# Shaping a nanobody against an integron gene cassette protein

The target is a bacterial integron gene cassette protein: MTLQQRDGYSYGTTRDDLRWVISDFAEDNGYAADQCASSTCACGQQVFLLETNEAEGVAQRTCCACGAIHLMGDSAEYAGDHVPLDSHVCICEQGRFEIESAVALYSESNDVRWLYIGCRCSDCSLVGVFASWKCEGGDADAFLANV

The starting nanobody, numbered sequentially along its chain: QVQLQESGGGLVQAGGSLTLSCAVSGLKRPITLMGWFRQAPGKEREFVAAIIWPGDLTYYTDSVKGRFTISRDNAKNTVFLQMNSLKPEDTAVYYCAANRHYGWSSYDAERNYNYWGQGTQVTVSS

Folding the sequences together gives this model.
């Protein structure tokens, strides 16, 4: 654990640091994170641009190395030409992130109740939840395999 | 959890000034983006002003530039909207809003704001 606090913000260098911050956010949200998974591009890169529409439940990553565009989780079910996406920017004004997604499940179920998208800024090491929203189910294993 | 409460609204003559305040409580994490929106009778809610920190970057809709100033006081967890040279067209319910996530995206889109106050009425008479 290498988490540091500066001006109330958290900074970290490890996956465990980011996962801790996601878990802390999820507890505060009232829906504890049950499972998580890291994003890795087919080309092997782990740094992405992130775009979301929280209201429509769409998240899309773009690989910073090869430019591959990927709809995360169940986003393909909700995406479309009429769903605008908003690019995420870190407080350091850069937008390149390592991404860790976590889900909360419905009680005694493998169905997704909440999605948390956690990011570590590759430029300044800020760690935090950059987007989250309520989900209406879907198998958690399939969801996380596609983040 | 995080709660936002507006104050400072009221009735004012055209050309007058008001200061709106937004008290933020329940903070566990810093909020990187706060804004003010307003809704006039019969109209959709519209963006007024936003502040992003830690750099205190500020943004305004064109109709209020030069008249309104958004600011904050970290010591009191309070955000302000100073409204000068008020016009009858500024009559609206004013809402304070914040995102709950780190970073920001479009600061002028209400879909990017997760916490909202109840609103405070501002009425500017001729």
């Amino acid at each position: 654990m290498t988490l540091q606090q500066r001006d109330g913000y958290s900074y970290g260098t490890t996956r465990d640091d980011l996962r801790w911050v996601i878990s802390d956010f999820a507890e505060d949200n009232g829906y504890a994170a049950d499972q998580c998974a890291s994003s890795t591009c087919a080309c092997g890169q782990q740094v992405f641009l992130l775009e979301t529409n929280e209201a429509e439940g769409v998240a899309q990553r773009t690989c910073c190395a090869c430019g591959a565009i990927h709809l995360m989780g169940d986003s393909a079910e909700y995406a479309g030409d009429h769903v605008p996406l908003d690019s995420h920017v870190c407080i350091c004004e850069q937008g390149r992130f390592e991404i860790e997604s976590a889900v909360a499940l419905y009680s005694e179920s493998n169905d997704v109740r909440w999605l948390y998208i956690g990011c570590r800024c590759s430029d300044c090491s800020l760690v935090g939840v950059f987007a989250s929203w309520k989900c209406e189910g879907g198998d958690a294993d399939a969801f996380l395999a596609n983040v | 959890q995080v709660q936002l409460q507006e104050s400072g609204g009221g009735l004012v003559q055209a050309g007058g000034s008001l200061t709106l305040s937004c008290a933020v409580s329940g903070l566990k994490r810093p909020i990187t983006l706060m804004g003010w929106f307003r809704q006039a009778p019969g109209k959709e809610r519209e963006f007024v002003a936003a502040i992003i920190w830690p750099g205190d970057l500020t943004y305004y809709t064109d109709s209020v530039k030069g008249r309104f100033t958004i600011s904050r006081d970290n010591a009191k967890n309070t955000v302000f909207l100073q409204m000068n040279s008020l016009k009858p067209e500024d009559t609206a319910v004013y809402y304070c809003a914040a995102n709950r996530h780190y970073g920001w995206s479009s600061y002028d889109a209400e879909r990017n704001y997760n916490y909202w106050g109840q609103g405070t009425q501002v009425t500017v008479s001729s």

All structures and binding outcomes here are predicted by computation; none has been measured.

## The CDR loops beside target D86 and Y9

S to D at position 105, in the binder's CDR3: keep or toss? Toss; predicted binding worsens. S105 rests against D86, in a target loop, and the mutant cannot be placed on the target with confidence. A plausible reason is that aspartate brings a negative charge up to another one.

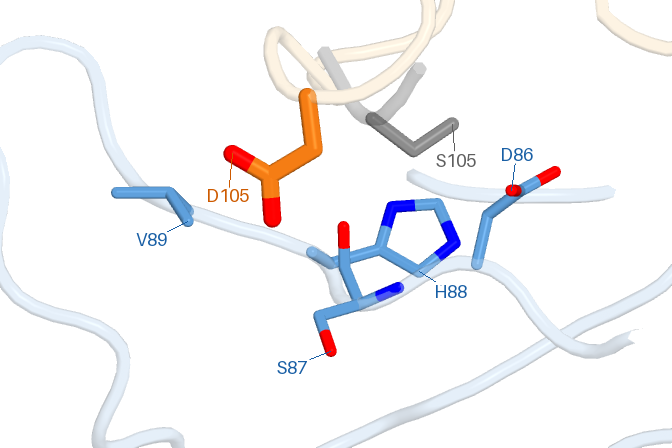
S to D at position 105 near target D86 and H88, with the old side chain gray, the new one orange and target residues blue. These views use one predicted model apiece and draw its polar contacts as dashes; the text follows the consensus of the predictions, so the two can differ.

What is the expected binding outcome of W to Y at position 53, in CDR2? Binding is predicted to improve. Tryptophan only grazes target Y9 and I91, whereas tyrosine packs against Y9 and makes a backbone hydrogen bond to it. The smaller ring may let the loop settle closer. This mutant becomes the current lead.

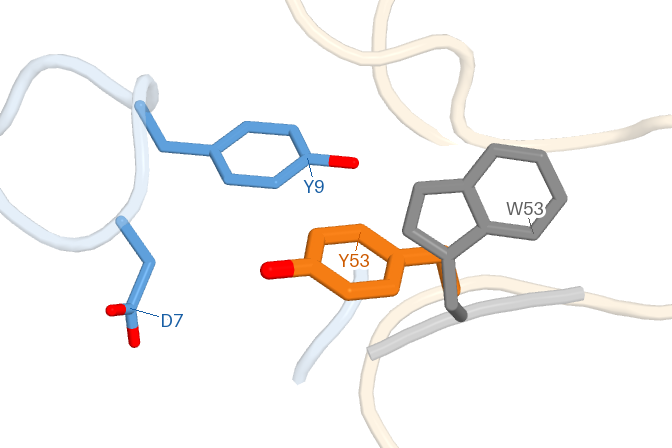
W to Y at position 53, with target D7 and Y9.

Could I to L at position 31, in CDR1, weaken the interaction with the target? Yes, it is predicted to. Either side chain only brushes target Y9, but the neighbors suffer: binder R29 loses its packing on target F25 and its salt bridge with D28, and binder P30 leaves target G8. Moving the side chain's branch point may reshape the loop that presents them.

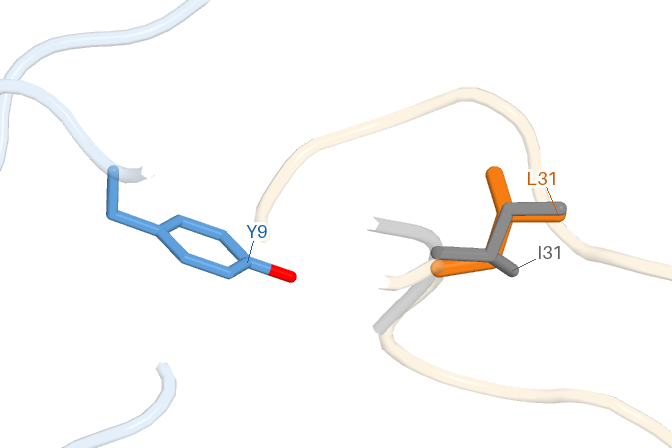
I to L at position 31, with target Y9.

## CDR3 along the target loop from P84 to I91

Is R to I at position 111 one to keep or toss? Toss; modelled binding is far worse. In the current lead, R111 lies against target P84 and forms a salt bridge with D86. Isoleucine offers neither the charge nor the reach, which may be why no reliable complex emerges.

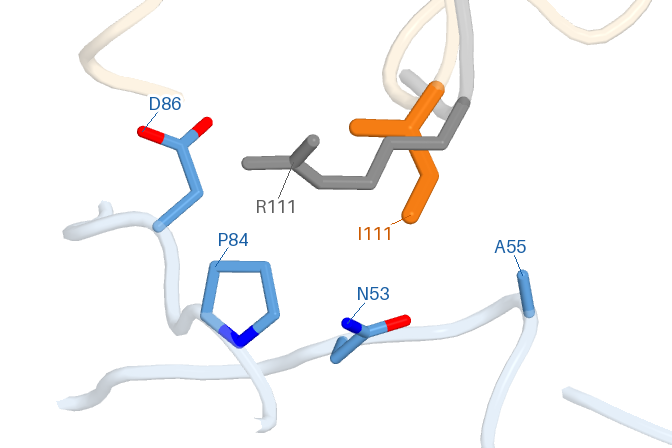
R to I at position 111, with target N53, A55, P84 and D86.

What should we expect from T in that place, R to T at position 111? Greatly diminished binding is predicted. The mutant has no convincing placement on the target. Threonine is polar, but it is short and neutral, so its hydroxyl seems a poor substitute for arginine's pairing with target D86.

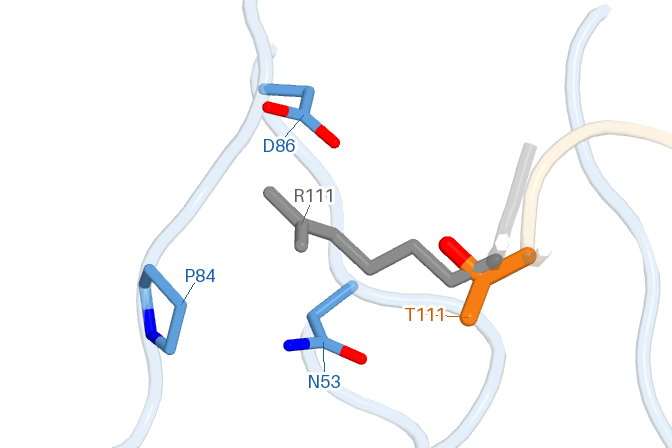
R to T at position 111, with target N53, P84 and D86.

Could W to Q at position 104 weaken the interaction? Yes, and the predicted loss is large. W104 makes a backbone-to-backbone hydrogen bond with target V89 and packs against V89, I91 and E93. Glutamine could in principle keep that bond, yet its binding position is left uncertain. The broad indole ring probably helps hold the backbone in place.

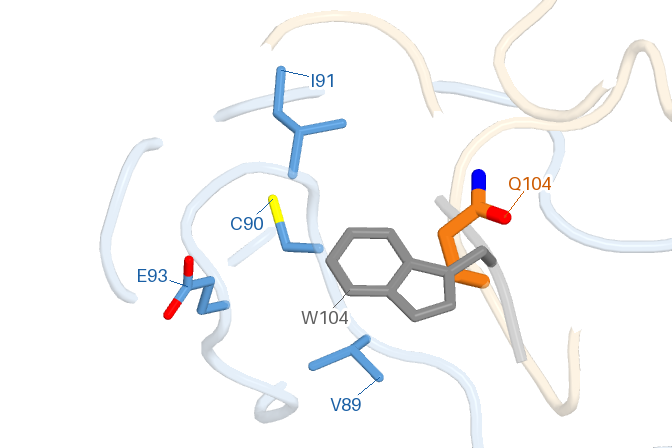
W to Q at position 104, with target V89, C90, I91 and E93.

R to Y at position 111: keep or toss? Toss; computed binding falls steeply. Tyrosine is large and can donate a hydrogen bond, but it cannot reproduce the salt bridge to target D86, and no dependable complex results. With hydrophobic, small polar and aromatic replacements all faring badly, the positive charge looks like the missing ingredient.

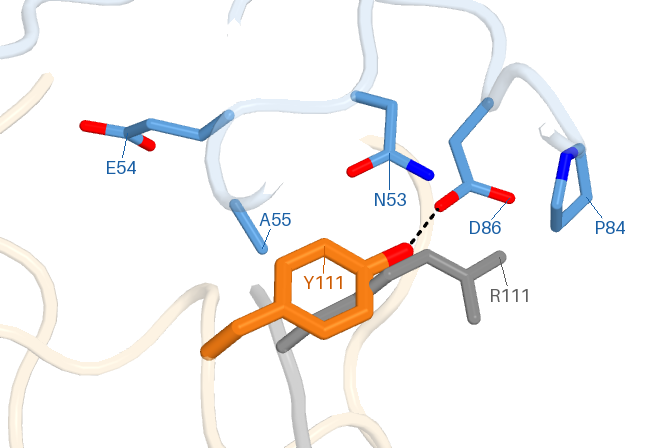
R to Y at position 111, with target N53, E54, P84 and D86.

What is the expected outcome of S to H at position 106? Predicted binding diminishes. Like serine, histidine packs against target D86 and hydrogen-bonds to it, so the contacts do not explain the difference. The ring may simply be too bulky for this part of CDR3.

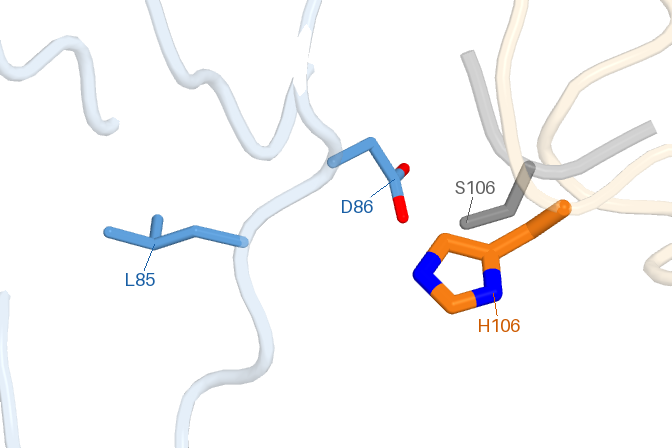
S to H at position 106, with target L85 and D86.

Could G to A at position 103 loosen the interaction? Yes, it is expected to. Glycine lightly touches target V89, C90, I91 and F130, while alanine skims H88 and F130. Farther away, binder P30 loses its packing on target G8 and Y9, and binder T32 loses its hydrogen bond to Y9, although binder P54 gains contact with target D7. An added methyl group appears enough to shift how the nanobody sits.

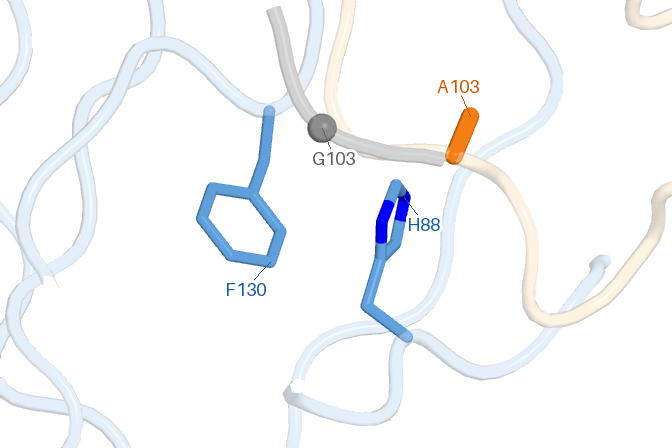
G to A at position 103, with the old binder overlaid on the new pose beside target H88 and F130.

## CDR1 at target Y9

T to L at position 32: keep or toss? Toss; binding is predicted to worsen. T32 hydrogen-bonds to Y9, on a target strand, and with leucine the arrangement of the complex becomes uncertain. Leucine is larger and has no hydroxyl, so crowding or the loss of a polar partner could be responsible.

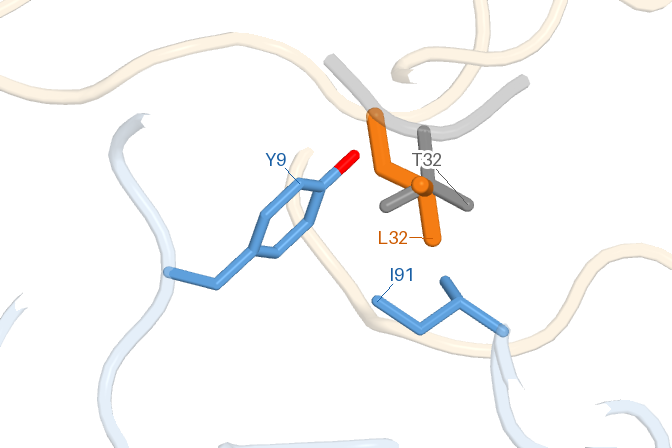
T to L at position 32, with target Y9 and I91.

## CDR3 across the D86 loop and the V129 strand

What is the expected outcome of S to G at position 106? Predicted binding improves. Serine's hydrogen bond and packing with target D86 give way to faint contact with D86 and S87. Meanwhile, binder T32 gains packing on target I91, and binder P54 loses it on target Y9. Given the result with histidine, small size or backbone freedom seems to matter more here than the hydrogen bond. The current lead now carries Y53 and G106.

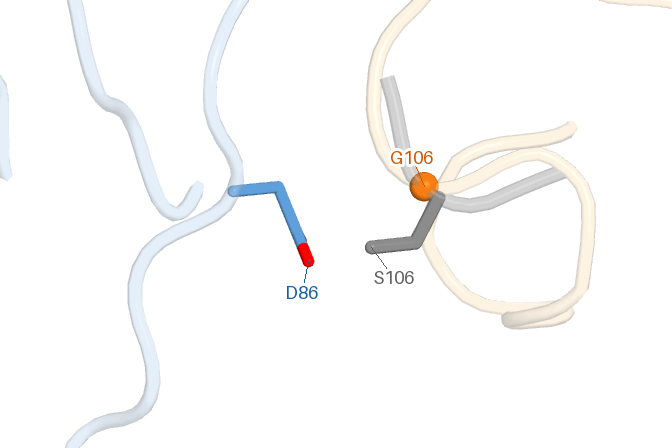
S to G at position 106, with target D86.

Could H to N at position 101 weaken the interaction? Yes, severely, according to the prediction. H101 nestles against F25, on a target helix, and the strand from V129 to S132, hydrogen-bonding to the backbone and side chain of S132. Asparagine bonds instead to target E54 and the backbone of F130, and packs only on F130 and A131. Binder R29 and T32 also lose packing on target D28 and I91, respectively. The new bonds apparently cannot replace a ring that spans helix and strand.

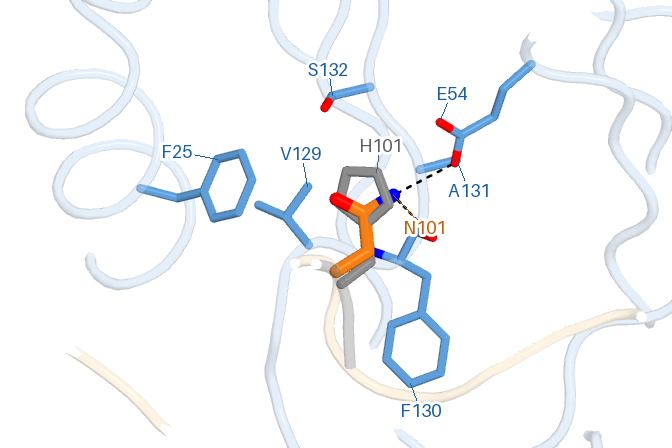
H to N at position 101, with target F25, E54 and V129 through S132.

W to R at position 104: keep or toss? Toss; modelled binding is much worse. In the current lead, W104 packs on target V89 and pairs with its backbone, whereas the mutant finds no trustworthy fit. Arginine is large too, but a flexible, charged chain probably suits this hydrophobic contact poorly.

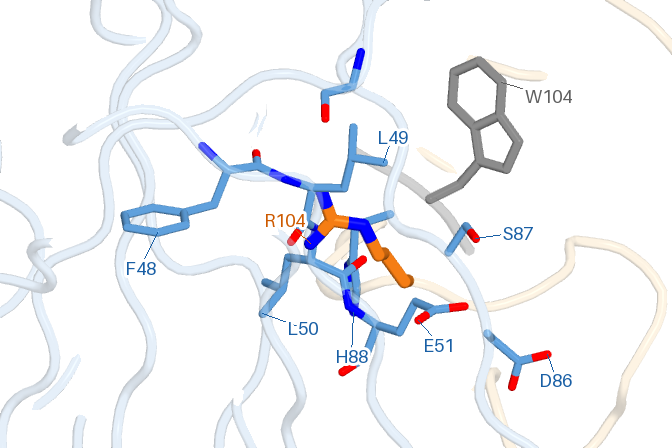
W to R at position 104, with the mutant overlaid on the earlier design's pose and target residues including E51, D86, S87 and H88.

What should we expect from W to T at position 104? Predicted binding drops sharply. Again the complex cannot be modelled reliably, and threonine has little surface with which to cover target V89. Together with glutamine and arginine, it suggests that this position depends on a large aromatic face.

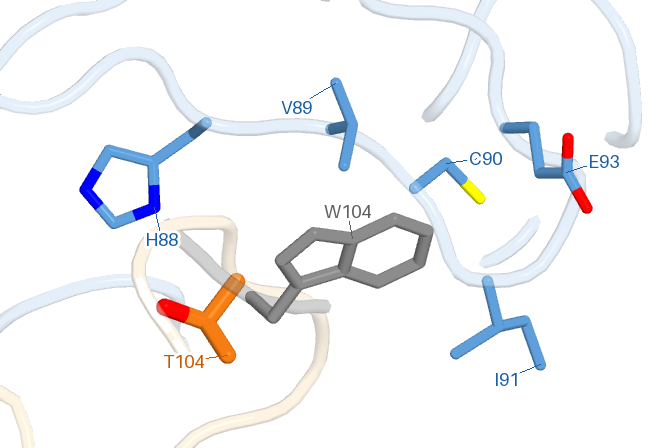
W to T at position 104, with target H88, V89, I91 and E93.

Could Y to F at position 102 weaken the interaction? Yes, weaker binding is predicted. Both rings pack against target Y9, L126, V127, G128 and F130, and both residues pair with the backbone of V129. The visible change is at binder T32, whose hydrogen bond to target Y9 becomes simple packing. When a ring occupies position 102, its hydroxyl may help preserve the polar arrangement nearby.

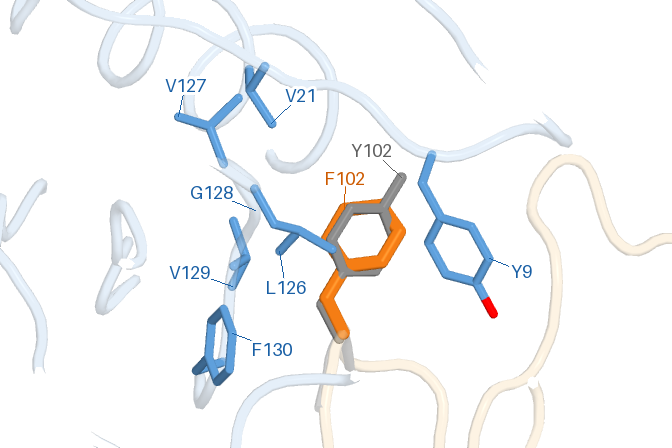
Y to F at position 102, with target Y9 and L126 through F130.

Y to A at position 102: keep or toss? Keep; predicted binding improves greatly. Alanine gives up contact with target Y9, L126 and V127, but retains the packing on G128 and F130 and the backbone hydrogen bond with V129. No new contact explains the gain. Perhaps either ring is awkward here, more so without its hydroxyl, and removing it lets the backbones pair with less strain. A102 joins Y53 and G106 in the current lead.

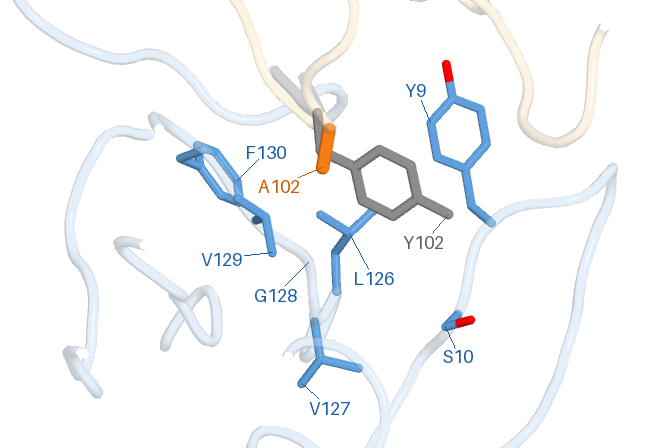
Y to A at position 102, with target Y9, S10 and L126 through F130.

What is the expected outcome of H to V at position 101? Computed binding is greatly diminished. Valine still touches target V129 and F130, but loses F25, A131 and the hydrogen bonding to S132. Binder T32 also loses its hydrogen bond to target Y9, binder Y53 its packing on Y9, and binder N114 its hydrogen bond to target E54. As with asparagine, the effects spread, suggesting that histidine steadies the wider interface.

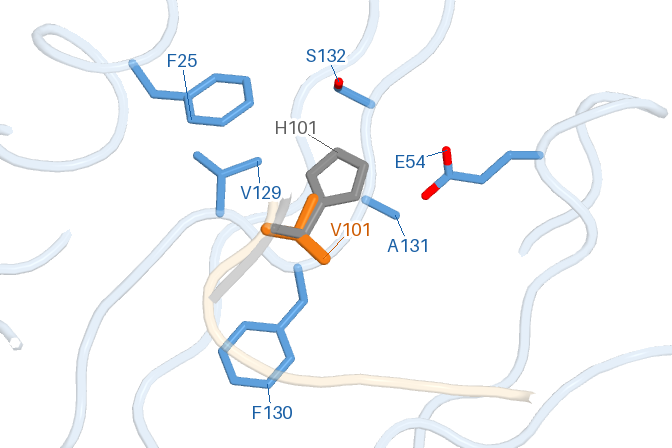
H to V at position 101, with target F25, E54 and V129 through S132.

Could N to R at position 112 weaken the interaction? Yes, it is predicted to. N112 hydrogen-bonds to target D86, while arginine merely leans against it without forming a salt bridge. That aspartate already pairs with binder R111, and another long, positive side chain may lack a useful angle of approach.

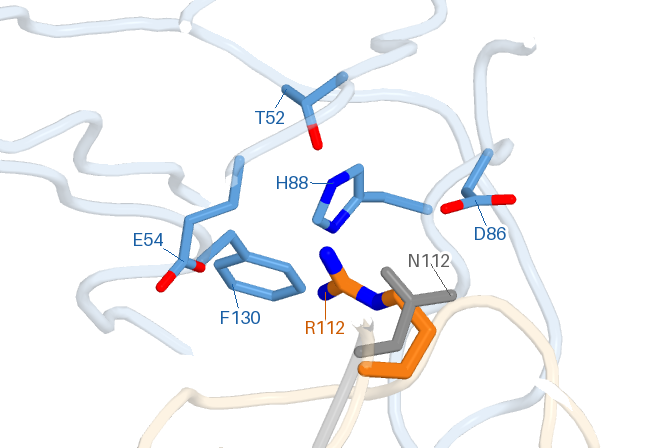
N to R at position 112, with target E54, D86, H88 and F130.

## The whole interface

The best design overall carries W to Y at position 53, Y to A at position 102 and S to G at position 106, and is predicted to bind far better than the starting nanobody.

Its sequence: QVQLQESGGGLVQAGGSLTLSCAVSGLKRPITLMGWFRQAPGKEREFVAAIIYPGDLTYYTDSVKGRFTISRDNAKNTVFLQMNSLKPEDTAVYYCAANRHAGWSGYDAERNYNYWGQGTQVTVSS

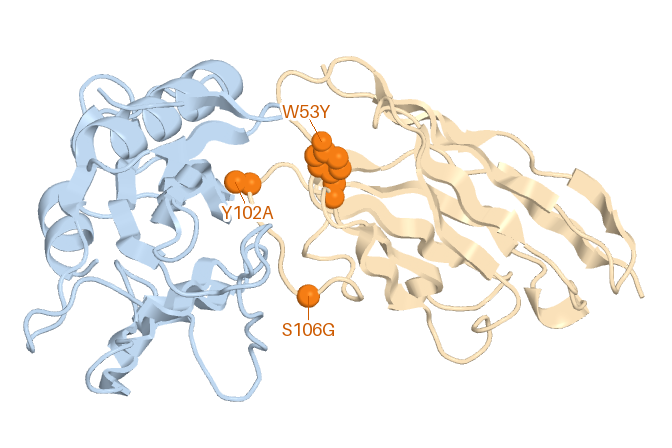
The final complex, with the target pale blue, the binder pale orange and the side chains that differ from the start as orange spheres.

The predictions favor a binder anchored through CDR3. Position 101 calls for histidine, whose polar ring packs against target F25 and the V129 strand while hydrogen-bonding to S132. Position 104 calls for tryptophan against target V89, and position 111 for arginine's charge beside target D86. Every replacement tried at these positions carries a large predicted cost.

Around those anchors, the predictions favor small residues: alanine at 102, where the backbone pairs with target V129, glycine at 103 and 106, and the neutral, polar S105 and N112 beside target D86. In the other loops, they favor T32 hydrogen-bonding to target Y9 and Y53 packing against it. Binder I31 seems to support CDR1, where K28 and R29 form salt bridges with the target helix bearing D24 and D28.

The changes to avoid, on these predictions, are a negative charge at 105, arginine at 112, leucine at 31 or 32, an aromatic ring at 102, and extra bulk at 103 or 106. More contact is not always better against this target: modelled binding is best when the anchors stay intact and the side chains at 102 and 106 are trimmed back.